Side-chain swaps in a minibinder against RuvA

The target is the Holliday junction branch migration complex subunit RuvA from an unclassified Spirochaetota bacterium.

Target sequence: MSIQNNFFVTIRVMIGYLRGELVQVDDEACVIDVNGVGYNVYCSKSLLNQLGEIINDETPVVKLYTQLIHREDTMDLYGFINKDELRLFTLLLTVSGIGPKQSVKILGVRDPADIIKAIVTEDNAFLMSLSGIGKKKAQQIILELKEKAKRNFDIAASPVSSNYNEAVTALESLGFTAAESREAVERALSDETLAAKGDKSDVSKIVENALKQLS

Starting binder sequence: SPKKAKIAELLKQLGEKAQAWYEEYAQEVNEHPNLSEKEKKDKIEEAKDDQEFKLEELQKFIDETKNEDIIIAKIKEYTKYMQAHHENSKEALN

The predicted pose of the binder on its target:
Amino acid sequence: MSIQNNFFVTIRVMIGYLRGELVQVDDEACVIDVNGVGYNVYCSKSLLNQLGEIINDETPVVKLYTQLIHREDTMDLYGFINKDELRLFTLLLTVSGIGPKQSVKILGVRDPADIIKAIVTEDNAFLMSLSGIGKKKAQQIILELKEKAKRNFDIAASPVSSNYNEAVTALESLGFTAAESREAVERALSDETLAAKGDKSDVSKIVENALKQLS
Amino acid sequence: SPKKAKIAELLKQLGEKAQAWYEEYAQEVNEHPNLSEKEKKDKIEEAKDDQEFKLEELQKFIDETKNEDIIIAKIKEYTKYMQAHHENSKEALN
């Protein structure tokens, strides 16, 4: 008779998240205790700094979304504060020459939404401002991820993104270049007076503001 | 034009910063205790290539853009991005 036969509690090979007590924060990883199992979880410096601030209280309960990275001689668990960071982590790993440590450094610098926007709009200079990304990696990220980013992140379905595309198209129809139109619309969408009135949902008002930027 | 003069000044400042960033990085690479001579040469060449690529991309944008306020904004944006790239490259040496 086996004590385990009534309850089979197995640790999955694919670990989606960990919820448990934060018991240790180190330079590159933290330890989360889940019912007596201490998981070593690699995190960005930004996330580790946040965790270090809360561990000064009693063993707080945290939840990290995770990805197991299995190599021939290592098994490393990487942790993220939300699903968007995890999804972007897995996308970045599909790019040749981008490993898990570099991917974690990238995610610690900028919001996932800004990184995805840069990929979709082919903003090489933004991507090269991220940790460890030179020209070749930026171009490769754009080449390999642009269509995947559109599918995996709902950029085009956002009301702001839809109005962005319509406003840019309207400016191009008026004879402005694609570059001028995009920049002017981005400046118009950053205008706080439009946000206060809900005018960012009105393409005509976005175009009117963008035309003022262009004149 | 005052805006053309502003654009010229911003580009001059960016060029001076880019040269200073390259020289600082090259010095740190050459002084690095754990890099081979090939690795040092490769890192310095890559830094120059990365910088030239961004400056060429910026120049192409300027050549294709009529609105001077948009050009001014883009130069300031590139200055920030190139500074961040430099700081990240230095951090990666350690």
């Amino acid at each position: 008779m086996s004590i385990q036969n009534n309850f089979f509690v197995t640790i999955r090979v694919m670990i989606g998240y960990l919820r448990g007590e934060l018991v240790q924060v180190d330079d590159e990883a933290c330890v989360i205790d889940v019912n007596g199992v201490g998981y070593n979880v690699y995190c960005s410096k930004s996330l580790l700094n946040q965790l270090g601030e809360i561990i000064n209280d009693e063993t707080p309960v945290v939840k990290l979304y995770t990805q197991l990275i299995h190599r021939e001689d290592t098994m490393d668990l990487y942790g993220f504060i939300n699903k968007d960071e995890l999804r972007l982590f897995t996308l970045l790993l599909t790019v040749s020459g981008i490993g898990p440590k570099q991917s974690v450094k990238i995610l610690g610098v900028r919001d996932p939404a800004d990184i995805i926007k840069a990929i979709v709009t082919e903003d090489n200079a933004f991507l090269m401002s991220l940790s460890g990304i030179g020209k070749k990696k930026a171009q490769q990220i754009i080449l390999e991820l642009k269509e995947k980013a559109k599918r995996n992140f709902d950029i085009a379905a956002s009301p702001v993104s839809s109005n962005y595309n319509e406003a840019v198209t309207a400016l191009e129809s008026l004879g402005f270049t694609a570059a001028e139109s995009r920049e002017a619309v981005e400046r118009a969408l950053s205008d706080e007076t439009l946000a206060a009135k809900g005018d960012k949902s009105d393409v005509s008002k976005i175009v009117e503001n963008a035309l003022k930027q262009l004149s | 034009s005052p805006k053309k003069a502003k654009i010229a000044e911003l580009l001059k400042q960016l060029g001076e910063k880019a040269q200073a960033w390259y020289e600082e990085y090259a010095q740190e690479v050459n002084e690095h205790p754990n890099l081979s001579e090939k690795e040092k040469k490769d890192k310095i060449e890559e830094a120059k290539d990365d910088q030239e690529f961004k400056l060429e991309e910026l120049q192409k944008f300027i050549d294709e853009t009529k609105n001077e306020d948009i050009i001014i904004a883009k130069i300031k944006e590139y200055t920030k991005y190139m500074q961040a790239h430099h700081e990240n490259s230095k951090e990666a040496l350690n």

All structures and outcomes described here are model predictions, not experimental results.

Assuming the starting binder acquires Glu57→Ser and Ala84→Ser, the complex is predicted to be less stable. Binder Glu57 hydrogen-bonds to target Asn124, which serine may be too short to reach, and binder Ala84 rests against target Ser129. The variant cannot be placed reliably, so the start remains the working design.

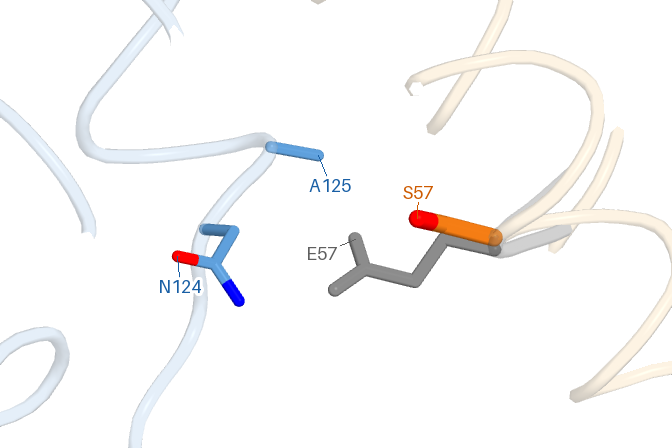
Glu57→Ser overlaid on the earlier pose near target Asn124 and Ala125, with the old side chain gray, the new one orange and target residues blue. Here and below, any dashes link polar atoms that lie close in one sampled model; the text goes by what most predictions agree on, which may be fewer bonds.

Phe53→Tyr with His85→Ser is evaluated for its effect on binding, and the predicted call is unfavorable. Binder Phe53 lies against target Asn124, Met128, Lys135 and Gln139, while binder His85 hydrogen-bonds to the backbone of target Met128 and Ile133. No dependable pose emerges; either the added hydroxyl or the lost imidazole could be responsible.

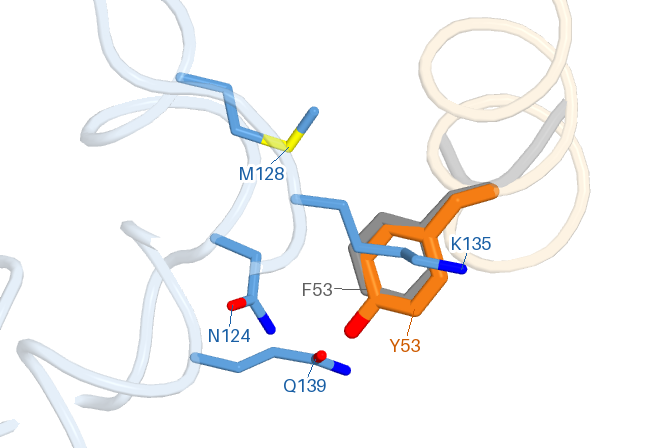
Phe53→Tyr overlaid on the earlier pose near target Asn124, Met128, Lys135 and Gln139.

The computed outcome of Phe53→His and Ala73→Gly is a destabilized complex, again with uncertain placement. Histidine is more polar than phenylalanine and may suit target Met128 less well. Binder Ala73 only grazes target Arg187, but glycine could loosen its helix.

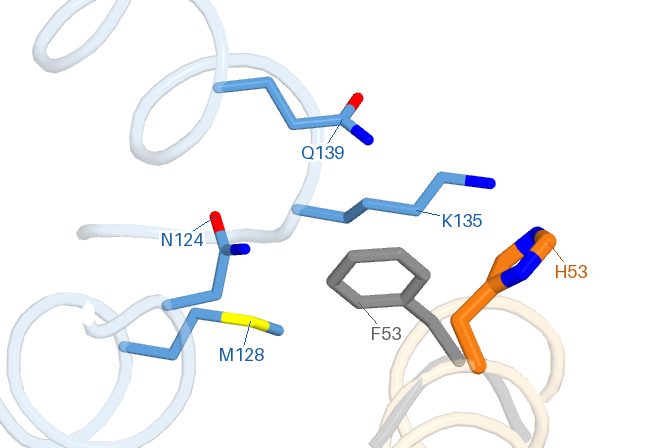
Phe53→His overlaid on the earlier pose near target Asn124, Met128, Lys135 and Gln139.

On this prediction, Asn67→Ser and Tyr81→Leu would make binding stronger. In a binder loop, position 67 trades a hydrogen bond to the backbone of target Gln213 for contact with target Leu214. Leucine, in the third helix, covers target Ala125, Phe126 and Ser129 as tyrosine does, so this largely nonpolar patch appears not to need a ring. The contacts do not single out either swap, and both enter the working design.

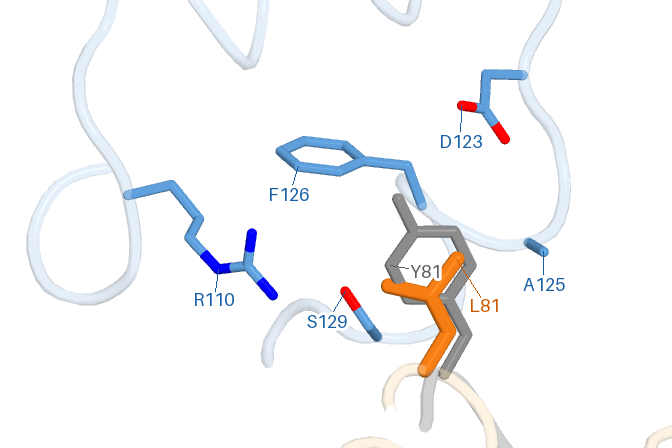
Tyr81→Leu beside target Ala125, Phe126 and Ser129.

With Glu9→Gln, Lys54→Met and Glu64→Lys, the complex is expected to be far more stable. Methionine, in the binder's second helix, meets target Ala125 and Met128 as lysine does, but plausibly suits these nonpolar neighbors better because it is uncharged. Position 9 stays off the interface, and position 64 gives up a faint contact with target Glu180. Binder Asn88 gains a hydrogen bond to the backbone of target Leu130, while binder Glu57 leaves target Asn124. The swaps are not tested separately, and all are carried forward.

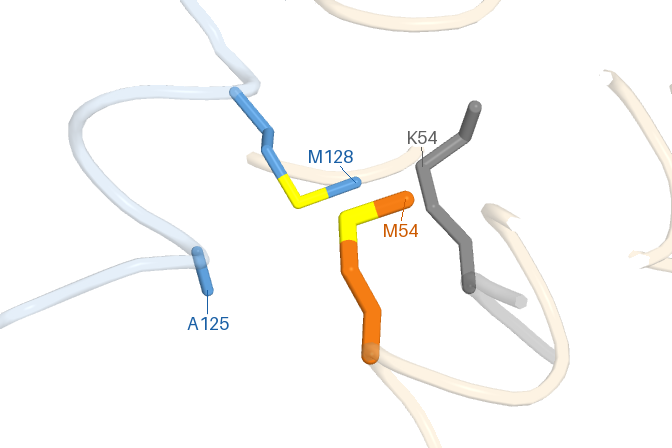
Lys54→Met beside target Ala125 and Met128.

For Phe53→Val and Phe61→Met, the predicted call is strongly unfavorable. Valine keeps contact with target Lys135 but no longer reaches target Asn124 or Met128, and the binder shifts. Neither side chain at binder position 61 steadily touches the target, so the lost ring at 53 is the likelier cause.

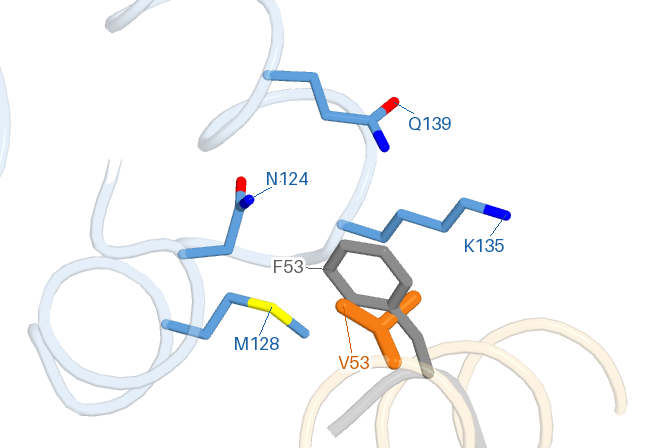
Phe53→Val beside target Asn124, Met128, Lys135 and Gln139.

The modelled outcome of Lys4→Glu and Leu81→Tyr is an essentially unchanged complex. Binder position 4 is off the interface, and tyrosine covers the same target residues as leucine, suggesting that either serves at 81. The working design keeps leucine.

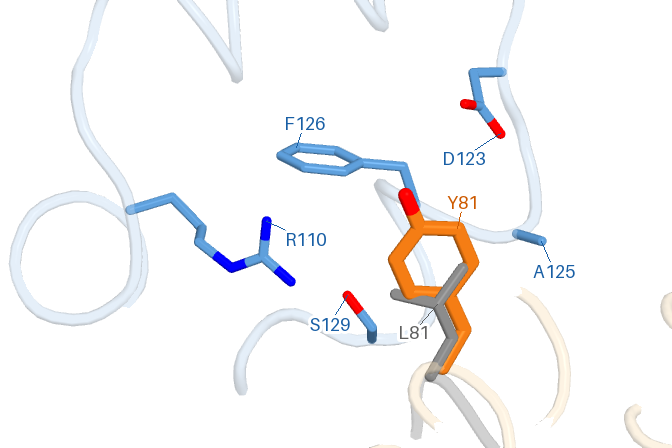
Leu81→Tyr beside target Ala125, Phe126 and Ser129.

Glu77→Ser and His85→Ser would, by prediction, weaken binding. The first swap removes a negative charge near target Asp123, which should be welcome. The second gives up histidine's packing and backbone hydrogen bond with target Met128, leaving serine just brushing target Met128 and Ser129, and the pose moves. That loss probably outweighs any electrostatic relief.

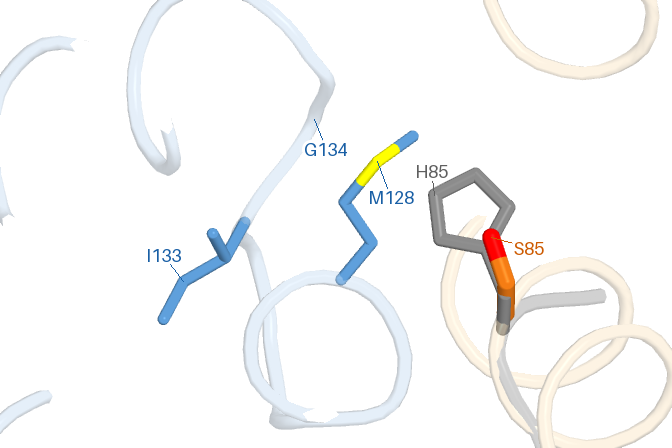
His85→Ser beside target Met128, Ile133 and Gly134.

Assuming the binder acquires Asp50→Ser, Phe53→Pro and Leu81→Glu, the modelled complex is far less stable and has no trustworthy pose. Binder Asp50 normally touches target Met128 and Gly134 and hydrogen-bonds to the backbone of target Lys135. Serine may lose that bond, proline tends to break helices, and glutamate would bring charge to a largely nonpolar patch, so blame cannot be apportioned.

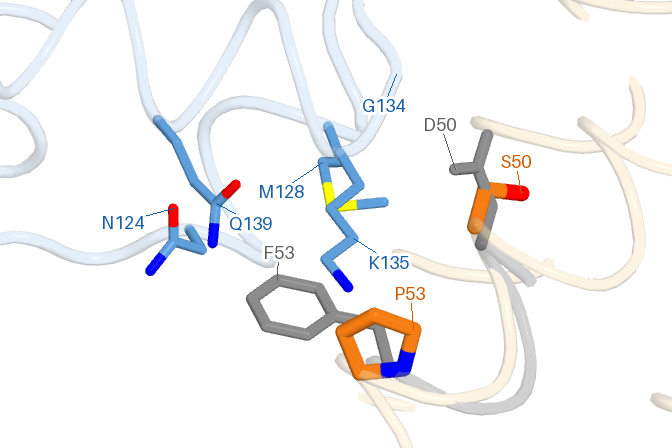
Phe53→Pro and Asp50→Ser overlaid on the earlier pose near target Met128, Gly134 and Lys135.

The predicted call on Ala73→Phe and Leu81→Arg is unfavorable. Arginine keeps leucine's contacts and adds a salt bridge to target Asp123, while phenylalanine loses alanine's light touch on target Thr169 and Ser173. The contacts do not explain the decline, though a charge beside target Phe126 may cost more than the bridge returns.

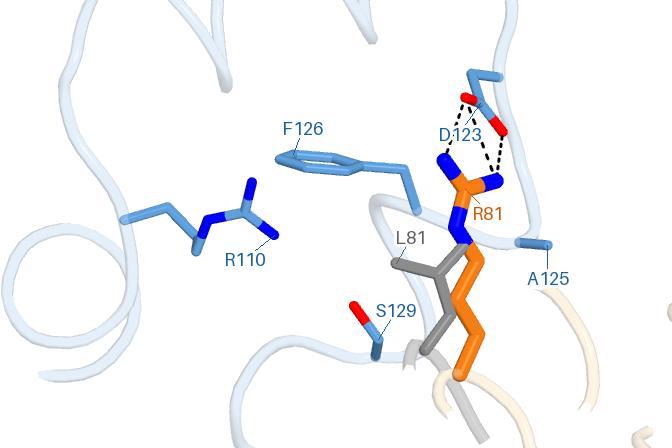
Leu81→Arg beside target Asp123, Ala125, Phe126 and Ser129.

The computed outcome of Ala73→Pro, Glu77→Asn and Tyr78→His is little change in stability. Proline makes no lasting target contact, asparagine removes the like charge near target Asp123, and histidine only skims target Ala125, on which tyrosine rests. These effects may be small or may cancel, and the swaps are not kept.

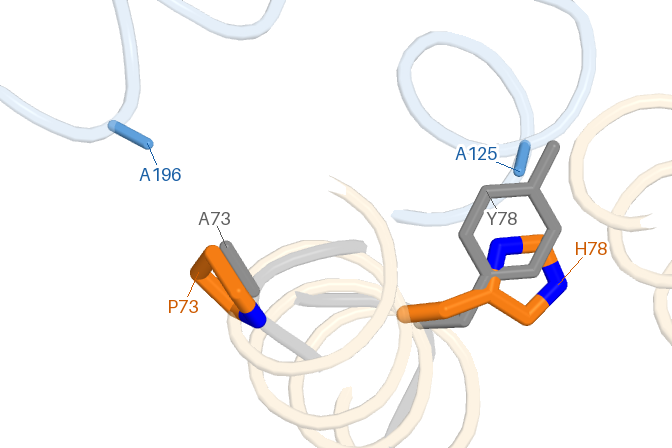
Ala73→Pro and Tyr78→His near target Ala125 and Ala196, with the old binder overlaid on the new pose.

On this prediction, Met54→Thr, Tyr78→Met and Ala84→Asn would make binding much weaker. Binder positions 78 and 84 retain their contacts with target Ala125 and Ser129, respectively, but threonine scarcely reaches target Ala125 and Met128. This points to a need for length at 54, although the accompanying swaps may contribute.

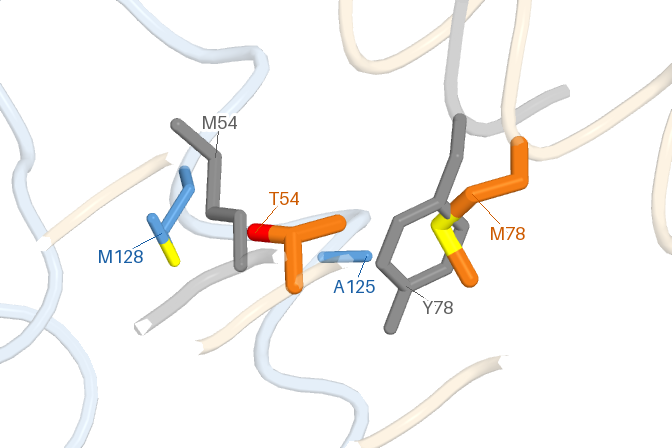
Met54→Thr and Tyr78→Met beside target Ala125 and Met128.

With Ser67→Asn, Lys80→Glu and Leu81→Tyr, the complex is predicted to be about as stable as before. The pose shifts, asparagine grazes target Gln213, tyrosine keeps leucine's contacts, and binder position 80 stays clear of the target. Undoing the earlier swaps at 67 and 81 thus costs little in this setting, though the working design retains them.

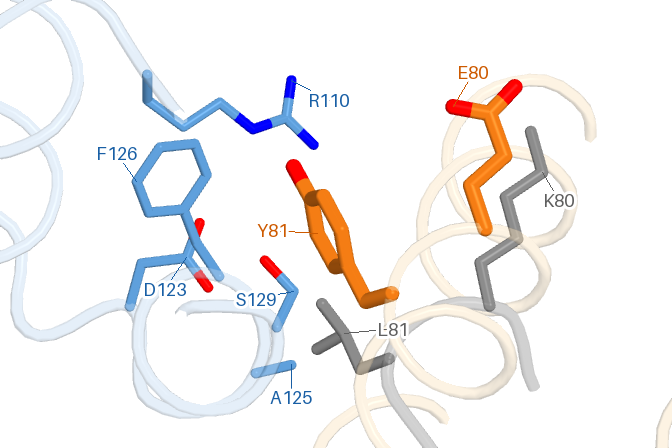
Leu81→Tyr and Lys80→Glu near target Ala125, Phe126 and Ser129.

Glu77→Arg with Asn88→Met receives a neutral predicted call and is not adopted. Arginine turns the like-charge pairing with target Asp123 into a salt bridge. Methionine lies against target Val109 and Ser131 but lacks asparagine's hydrogen bonds to the backbone of target Ser129 and Leu130. Gain and loss may offset each other.

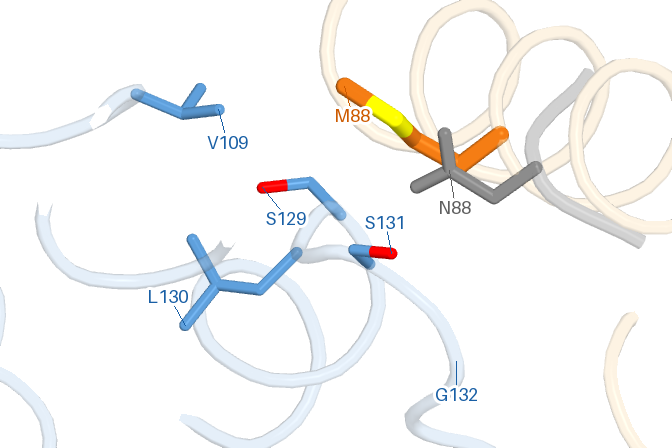
Asn88→Met beside target Val109, Ser129, Leu130 and Ser131.

The modelled outcome of Lys4→Glu, Lys6→Glu and Lys80→Gln leaves stability about the same, although the pose moves. None of these binder positions steadily contacts the target before or after, which probably explains why their charge matters little. The working design stands.

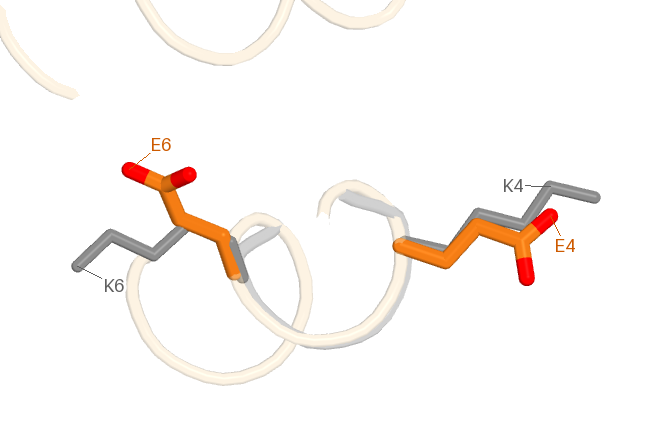
Lys4→Glu and Lys6→Glu, with the old binder overlaid on the new pose and no target residue close enough to draw.

Asp50→Val, Phe53→Thr and Ile70→Leu would, by prediction, weaken binding. Valine still touches target Met128 and Gly134, but its side chain cannot hydrogen-bond to the backbone of target Lys135. Threonine loses target Asn124, whereas leucine keeps target Val203 and adds Ser204. Binder Ala84 and His85 also lose their contacts, and new ones elsewhere apparently fail to compensate.

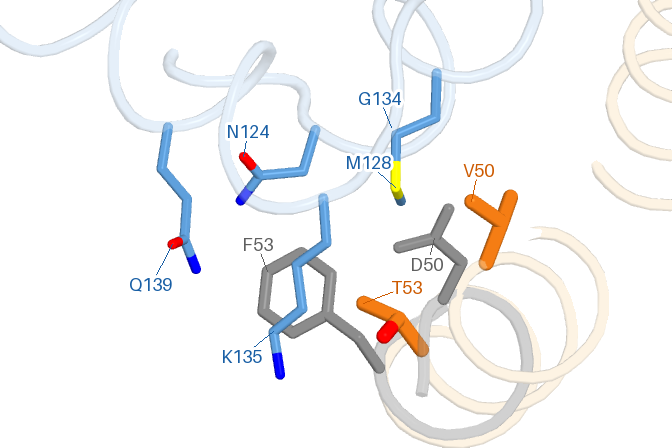
Phe53→Thr and Asp50→Val beside target Asn124, Met128, Gly134 and Lys135.

Assuming the binder acquires Asp50→Lys and Tyr78→Phe, the complex is expected to be far less stable, and its arrangement cannot be predicted reliably. Phenylalanine preserves the ring that meets target Ala125. The charge reversal is the more plausible culprit, since lysine cannot accept a backbone hydrogen bond and may be repelled by target Lys135.

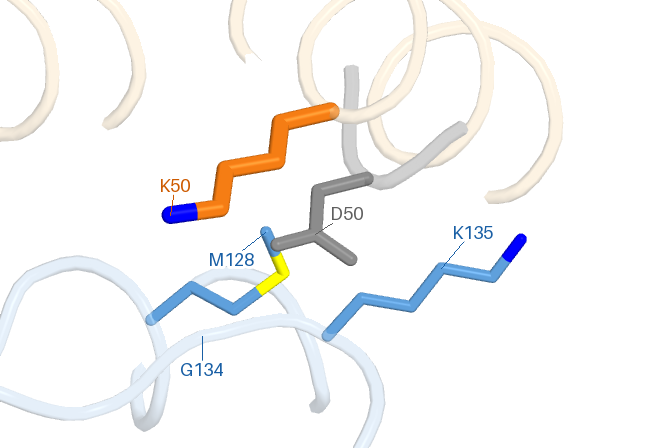
Asp50→Lys overlaid on the earlier pose near target Met128, Gly134 and Lys135.

The best design overall carries Glu9→Gln, Lys54→Met, Glu64→Lys, Asn67→Ser and Tyr81→Leu. It is predicted to bind far better than the start, with a confidently modelled interface.

Final binder sequence: SPKKAKIAQLLKQLGEKAQAWYEEYAQEVNEHPNLSEKEKKDKIEEAKDDQEFMLEELQKFIDKTKSEDIIIAKIKEYTKLMQAHHENSKEALN

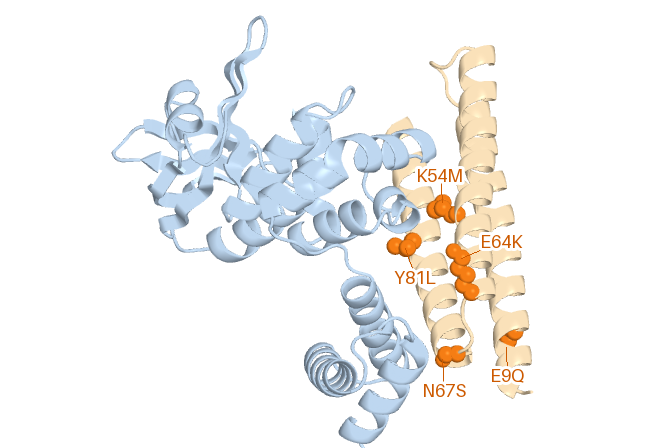
The final complex, with the target pale blue, the binder pale orange and side chains that differ from the start as orange spheres.

The predictions favor a binder whose second and third helices cover the target from Asn124 to Lys135, centered on Ala125 and Met128. Because swaps always come in groups, individual preferences are inferred. On the second helix, the favored residues are aspartate at 50 to bond with the target backbone, phenylalanine at 53, and a long nonpolar side chain such as methionine at 54. On the third, they are leucine or tyrosine at 81 and histidine at 85, supported by Ile70, Tyr78, a small Ala84 and the backbone bonds of Asn88.

The predictions argue against replacing binder Asp50 or Phe53, shortening positions 54 or 85, or placing a charge at 81. Variants that add a salt bridge to target Asp123, or only alter charges away from the interface, bring no predicted gain.